The target is a peptidase propeptide and YPEB domain-containing protein from Gammaproteobacteria.

Target sequence: MKKLIAISCITGLTLTSASAFADNISTEKTTLLVEQGIIMPLETLEEKALAIKPGQITDRDLEQDDGRYEYELDIRQEDGRKWDITLDASSGEAIKIELDD

Starting nanobody, numbered sequentially along the chain: QVQLVQSGGGLVQAGGSLRLSCAASVRLSDSYLVGWYRQAPGKQRELVADILGDEVIYYADSGKGRFTISRDNAKNTVYLQMNRLKPEDTAVYYCHAVDLAGPADGAWGQGTQVTVSS

A model of the two together, with the target as the first chain:
């Protein structure tokens, strides 16, 4: 439960953290997308991202891009390095893996 | 179910070389991300290098210029060539593989000790 409810990039200091809201999908819509089988459960996507780069998820964000749902995750590894991982939310396929300098 | 079997570690004097091998039980398609991690006693686990298909994604600064990751598709094996070894490279080295296509879990090799004496 804990990881899926922490689409926490929405909760900035103010509701005007526009970049966090511009492409974000509400928690309510996310639940419907999972129930309808349009996307995988977020926990499953998070497990995939952690399999790619073991560590701690420090941010997560579900977005829609050109008709595709993408799950973006920031992971900090034990050695302190951060990785940005983007998964296709319907298939779990990794679209992007980038070192976050 | 990918199984990874490691070989090639051991004891070597500073300045020497070792090649670590990580052989997979299944064909490593171009969608597999394969990497080497290491953990020295009392230290956090560190990503050393990884490769996606034949494309290197990352080298850690600690080994950059001395370590080379490569893949031999005919042998279904990924290598870490370690040159000019230093006592600081002493650690257990683990290979790790995950198929980026779809939701498959990652797999870890059993670990191999590398000991670099001064």
């Amino acid at each position: 439960m804990k990881k899926l409810i922490a689409i926490s990039c929405i909760t900035g200091l103010t509701l005007t953290s526009a970049s966090a809201f511009a492409d974000n999908i509400s928690t309510e819509k996310t639940t419907l997308l999972v129930e309808q089988g349009i996307i995988m459960p977020l926990e499953t996507l998070e497990e995939k991202a952690l399999a790619i780069k073991p560590g701690q998820i420090t941010d997560r964000d579900l977005e829609q891009d050109d008709g595709r749902y993408e799950y973006e995750l920031d992971i900090r590894q034990e050695d302190g390095r951060k990785w940005d991982i983007t998964l296709d939310a319907s298939s779990g396929e990794a679209i992007k893996i980038e070192l976050d300098d | 179910q990918v199984q990874l079997v490691q070989s090639g570690g051991g004891l070597v004097q500073a300045g020497g070389s070792l090649r670590l091998s990580c052989a997979a039980s299944v064909r490593l398609s171009d969608s597999y991300l394969v990497g080497w991690y290491r953990q020295a006693p009392g230290k956090q686990r560190e990503l050393v290098a990884d490769i996606l298909g034949d494309e290197v994604i990352y080298y850690a600064d600690s080994g950059k210029g001395r370590f080379t990751i490569s893949r031999d598709n005919a042998k279904n094996t990924v290598y870490l060539q370690m040159n000019r070894l230093k006592p600081e490279d002493t650690a257990v080295y683990y290979c790790h593989a995950v198929d980026l296509a779809g939701p498959a879990d990652g797999a870890w090799g059993q670990g191999t000790q590398v000991t670099v004496s001064s």

All structures and binding outcomes described here are computed predictions, with no affinity measurements behind them.

## Design 1: D50I and L100P

In the starting nanobody, Asp50 of CDR2 forms a salt bridge with target Lys53. Leu100 of CDR3 rests against target Ile52, Ala94 and Ile97, and shares a backbone hydrogen bond with Ala94. With D50I and L100P together, the design is expected to be a much weaker binder. No reliable pose emerges. Isoleucine cannot pair with a charge and proline constrains the backbone, so either replacement could be responsible.

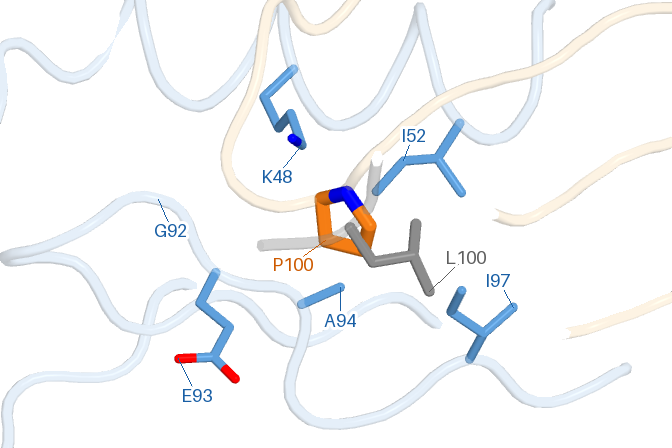
L100P overlaid on the parent's pose near target Ile52, Ala94 and Ile97, with the old side chain gray, the new one orange and target residues blue. Here and below, any dashes link polar atoms that lie close in one sampled model; some don't hold up in repeat predictions, and the text doesn't count them.

## Design 2: A101V

Ala101 in CDR3 only grazes target Lys48 and Glu93. Replacing it with valine is expected to give a stronger binder, and this design becomes the parent. Val101 packs against Glu93, suggesting that its extra methyl groups fill space that alanine leaves open.

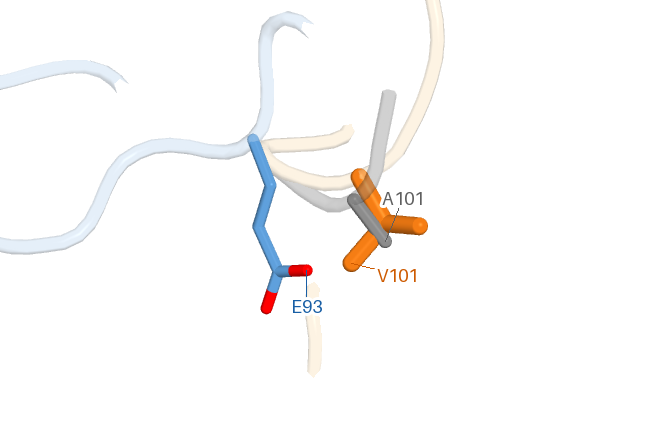
A101V beside target Glu93.

## Design 3: Y58W

Y58W enlarges a CDR2 tyrosine that hydrogen-bonds to target Arg81 and lies against target Trp83 and Leu99. A much weaker binder is expected. Tryptophan contacts all three residues but makes no hydrogen bond to Arg81, and its extra bulk apparently does not compensate.

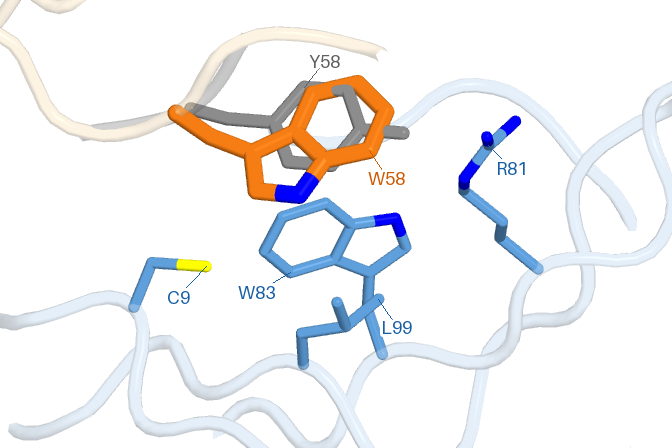
Y58W near target Arg81, Trp83 and Leu99, with the parent overlaid on the new pose.

## Design 4: L33I and G102L

Leu33 in CDR1 brushes target Ile52, Lys53 and Ile97, while Gly102 in CDR3 hydrogen-bonds through its backbone to target Lys48. Combining L33I and G102L is expected to weaken binding greatly. The complex has no dependable pose. Leucine may crowd the loop at position 102, but its effect cannot be separated from that of L33I.

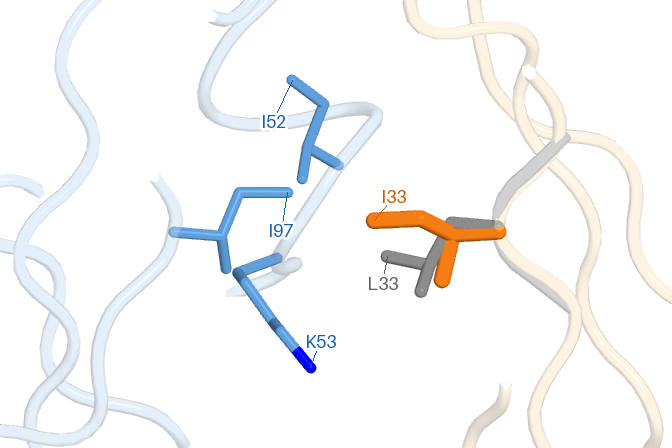
L33I overlaid on the parent's pose near target Ile52, Lys53 and Ile97.

## Design 5: D50N

D50N exchanges the binder's salt-bridge partner for target Lys53 for a neutral residue of similar size. This design is expected to be a much weaker binder. Asn50 makes no lasting target contact, and the nanobody adopts a different pose. The negative charge therefore seems to help hold the binder in place.

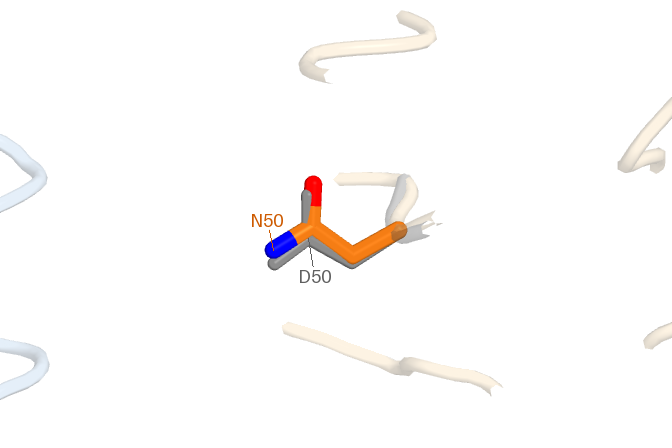
D50N, with the parent overlaid on the new pose and no target residue close enough to draw.

## Design 6: S31N and V98A

Ser31 in CDR1 has no stable target contact, whereas Val98 in CDR3 packs against target Ala51 and Ile52. With S31N and V98A, the design is expected to be a stronger binder and becomes the parent. Asn31 also lacks stable contact, Ala98 keeps only Ile52, and binder Asp99 loses its backbone hydrogen bond to target Lys48. These contacts do not explain the gain, and this comparison cannot assign it to either replacement.

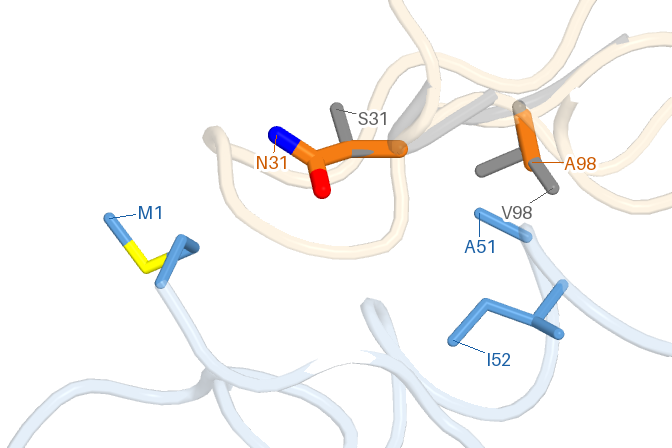
V98A and S31N with target Met1, Ala51 and Ile52, the parent overlaid on the new pose.

## Design 7: V101G

V101G removes the binder side chain that lies against target Glu93. The result is expected to be a much weaker binder. Glycine scarcely reaches Lys48 or Glu93, although binder Asp99 regains its bond to Lys48. Valine's advantage over both alanine and glycine probably reflects better packing, and perhaps a stiffer loop.

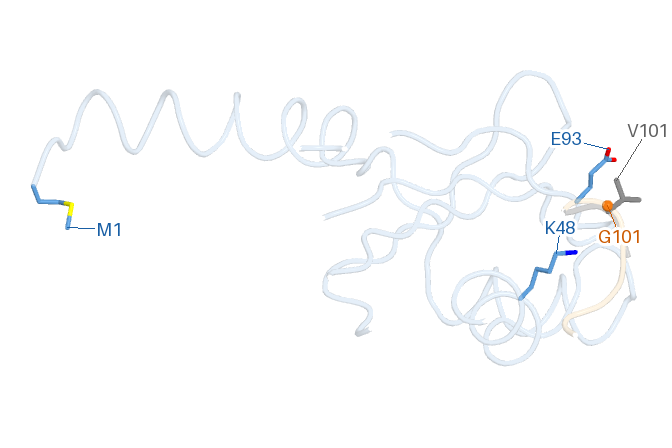
V101G with target Met1, Lys48 and Glu93.

## Design 8: L33F and G106R

Binder Leu33 lightly contacts target Ile52, Lys53 and Ile97, and Gly106 in CDR3 just reaches target Ala51. L33F and G106R together are expected to make a much weaker binder. Phe33 packs against Ile52 and Ile97, while Arg106 contacts target Leu50 and Ala51 and hydrogen-bonds to the Leu50 backbone. However, binder Arg45, Leu47 and His96 lose hydrogen bonds to target Glu78, Asp79 and Ala51, respectively, and binder Glu46 approaches the like-charged Asp79. The added bulk seems to win local contacts at the expense of the wider fit.

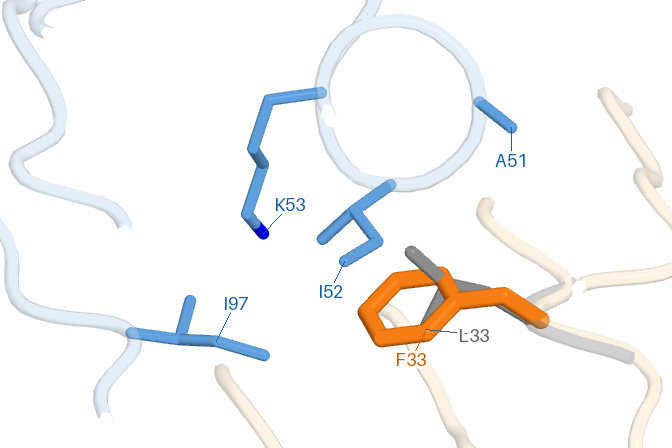
L33F near target Ala51, Ile52, Lys53 and Ile97, with the parent overlaid on the new pose.

## Design 9: V101G and A104F

In CDR3, Val101 rests on target Glu93, and Ala104 on target Glu47 and Lys48. Pairing V101G with A104F is expected to give a much weaker binder. Phe104 adds contact with target Thr44, but Gly101 gives up the packing on Glu93. Since V101G alone carries a large predicted penalty, phenylalanine need not be harmful; it simply fails to rescue the design.

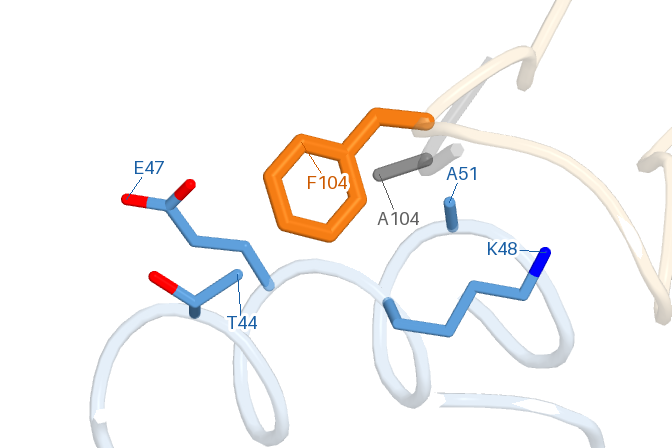
A104F beside target Thr44, Glu47, Lys48 and Ala51.

## Design 10: E55D and D105Y

E55D shortens a CDR2 residue with no persistent target contact, and D105Y replaces a CDR3 residue that skims target Ala51. Binding is expected to be much weaker. Asp55 remains out of contact, and Tyr105 only brushes target Glu47 and Ala51. Binder Arg45 loses its backbone hydrogen bond with target Asp79, which may contribute, though neither replacement can be singled out.

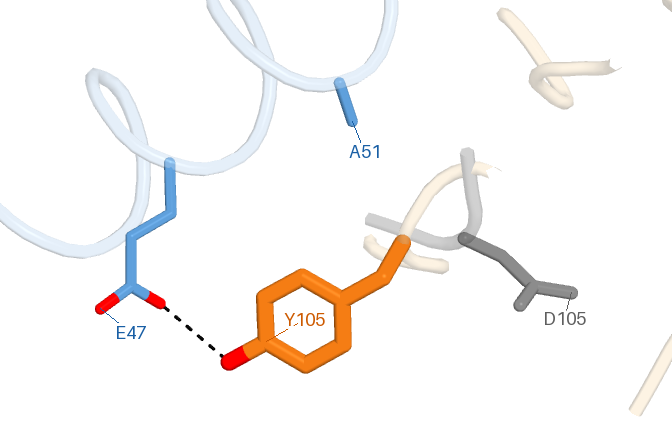
D105Y near target Glu47 and Ala51.

## Design 11: G102P

Binder Gly102, whose backbone bonds to target Lys48, becomes proline. A much weaker binder is expected, and no credible pose is found. Proline's ring probably prevents a backbone shape that glycine adopts easily.

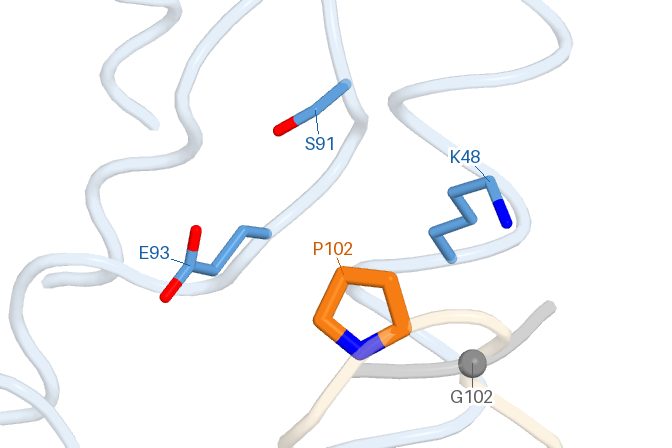
G102P with target Lys48, Ser91 and Glu93.

## Design 12: A98W

A98W puts the largest side chain where the binder's alanine meets target Ile52. This design is expected to be a much weaker binder. Its placement on the target is uncertain, plausibly because the indole ring cannot fit against this helix.

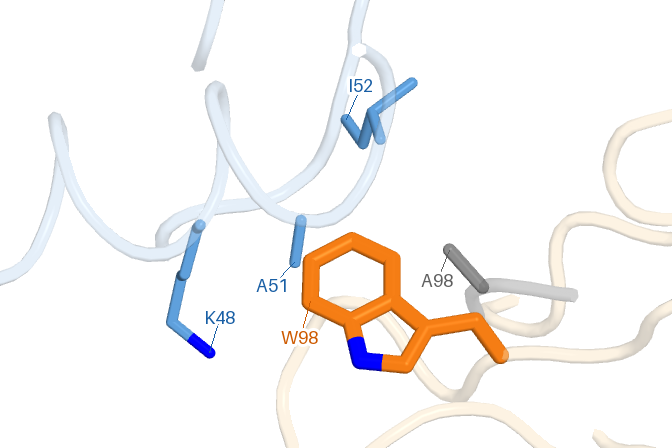
A98W near target Lys48, Ala51 and Ile52.

## Design 13: Y58N

Y58N shrinks the binder tyrosine that bonds to target Arg81 and packs against target Trp83 and Leu99. The replacement is expected to yield a much weaker binder. Asparagine keeps the hydrogen bond and the Trp83 contact but loses Leu99. Taken with Y58W, this suggests that the site needs both a polar group and a ring's reach, which tyrosine combines.

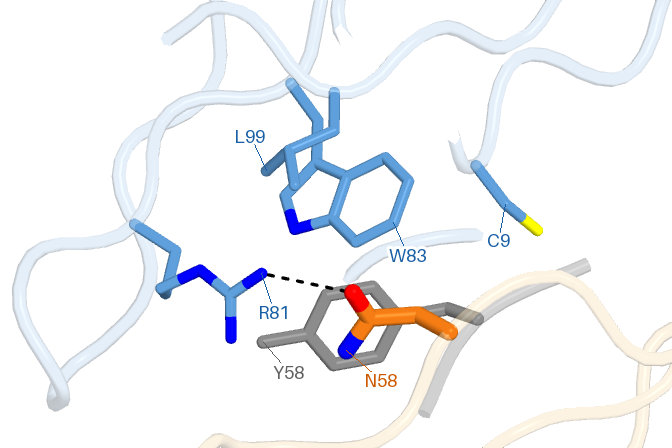
Y58N near target Arg81, Trp83 and Leu99.

## Design 14: A98V

A98V restores the original valine where binder Ala98 contacts target Ile52, leaving Asn31 in place. The design is expected to be a much weaker binder. Contact with target Ala51 returns, as does the bond from binder Asp99 to Lys48, but binder Arg45 loses its backbone bond with target Asp79. This isolates a preference for alanine, perhaps because a small side chain lets the framework sit closer to the target.

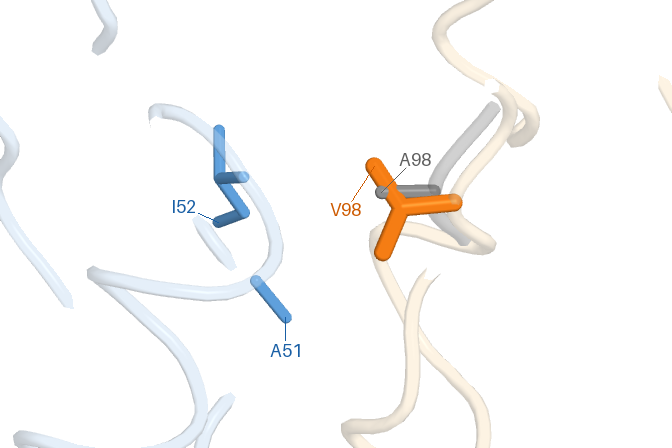
A98V beside target Ala51 and Ile52.

## Design 15: D99S

Asp99 in CDR3 makes only marginal contact with target Lys48. With D99S, the design is expected to be a stronger binder, and it becomes the parent. Ser99 forms a backbone hydrogen bond to Lys48, while binder Leu100 loses one. This exchange does not clearly explain the gain, although a small, neutral residue may suit the loop better.

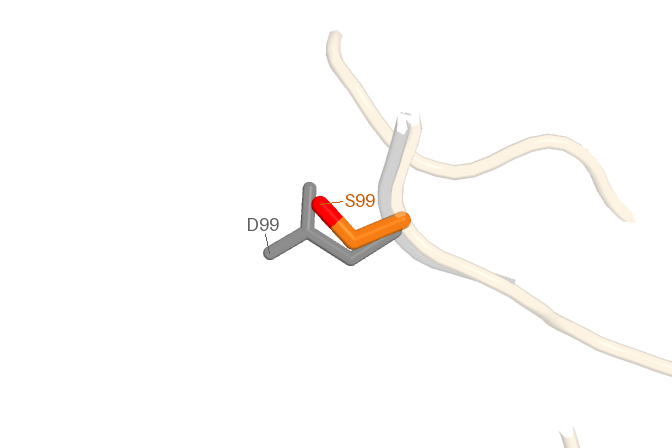
D99S, with no target residue close enough to draw.

## Design 16: G102Q

G102Q adds a polar side chain where the binder's glycine backbone bonds to target Lys48. A weaker binder is expected. The pose shifts, and Gln102 holds no steady contact. Binder Val101 and Ala104 lose their hydrogen bond and packing with Lys48, respectively, and binder Arg45 loses its backbone bond with target Asp79. As with proline, the loop seems to need glycine's small size or backbone freedom.

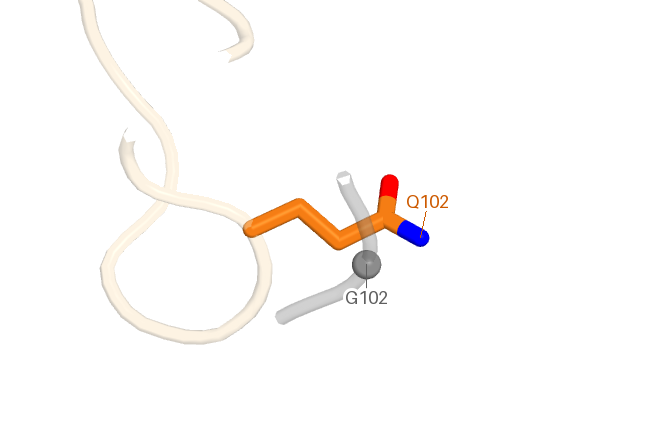
G102Q, with the parent overlaid on the new pose and no target residue close enough to draw.

## Design 17: P103A

Pro103 in CDR3 grazes target Lys48. After P103A, the design is expected to bind about as well as the parent, which is retained. Alanine makes the same faint contact, so the proline ring appears to contribute little.

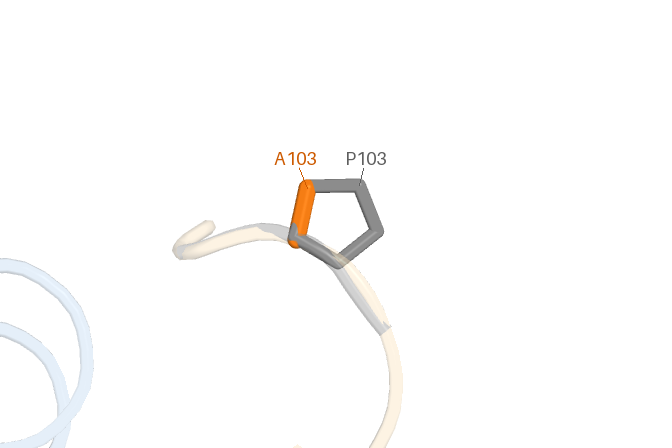
P103A, with no target residue close enough to draw.

## Design 18: H96F

His96 in CDR3 hydrogen-bonds to the backbone of target Ala51 and lies against target Pro54. H96F is expected to produce a much weaker binder. No trustworthy pose results. Phenylalanine keeps an aromatic ring but cannot make the hydrogen bond, which is the likely cause.

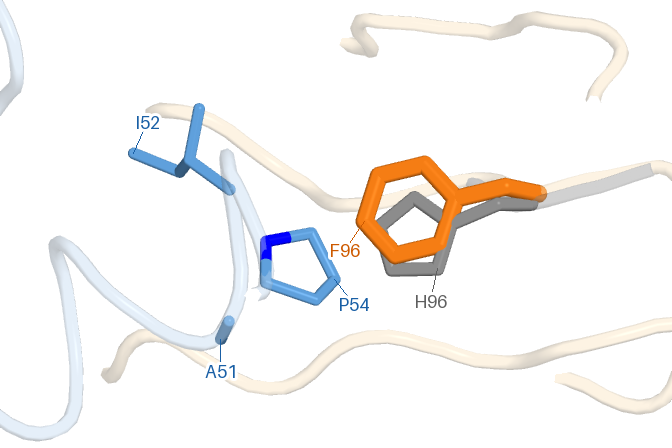
H96F overlaid on the parent's pose near target Ala51, Ile52 and Pro54.

## The resulting binder

Design 15 is the best overall, carrying S31N, V98A, D99S and A101V. It is expected to be a much stronger binder than the starting nanobody, and its interface is modelled with confidence.

Final sequence: QVQLVQSGGGLVQAGGSLRLSCAASVRLSDNYLVGWYRQAPGKQRELVADILGDEVIYYADSGKGRFTISRDNAKNTVYLQMNRLKPEDTAVYYCHAASLVGPADGAWGQGTQVTVSS

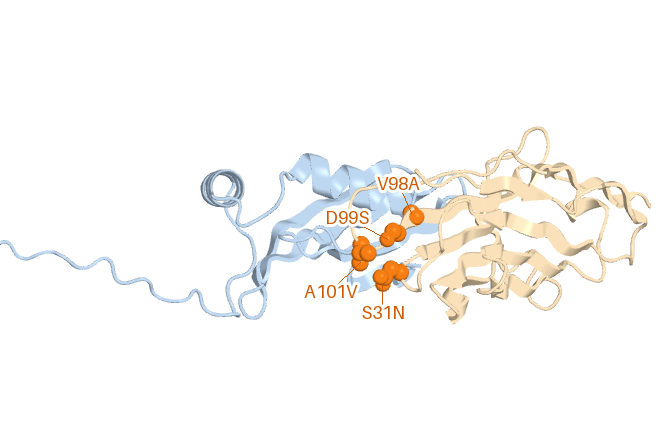
The final complex, with the target pale blue, the binder pale orange and side chains that differ from the start as orange spheres.

The predictions favor a binder that keeps a negative charge at position 50 for target Lys53, tyrosine at 58 for target Arg81, Trp83 and Leu99, and histidine at 96 for the target Ala51 backbone. In CDR3, they favor alanine at 98 against target Ile52, serine at 99, valine at 101 against target Glu93, and glycine at 102 beside target Lys48. Binder Leu100 supplies hydrophobic packing on target Ala94 and Ile97, though it is never replaced alone, while position 103 tolerates alanine.

The framework also carries the modelled interface. Binder Tyr37 and residues 44 to 47 engage target Gln77, Glu78 and Asp79, and binder Trp108 rests on target Pro54. The predictions argue against bulk at 98, replacing Gly102, stripping the side chain from 101, and gaining local contacts at the cost of the framework's backbone hydrogen bonds.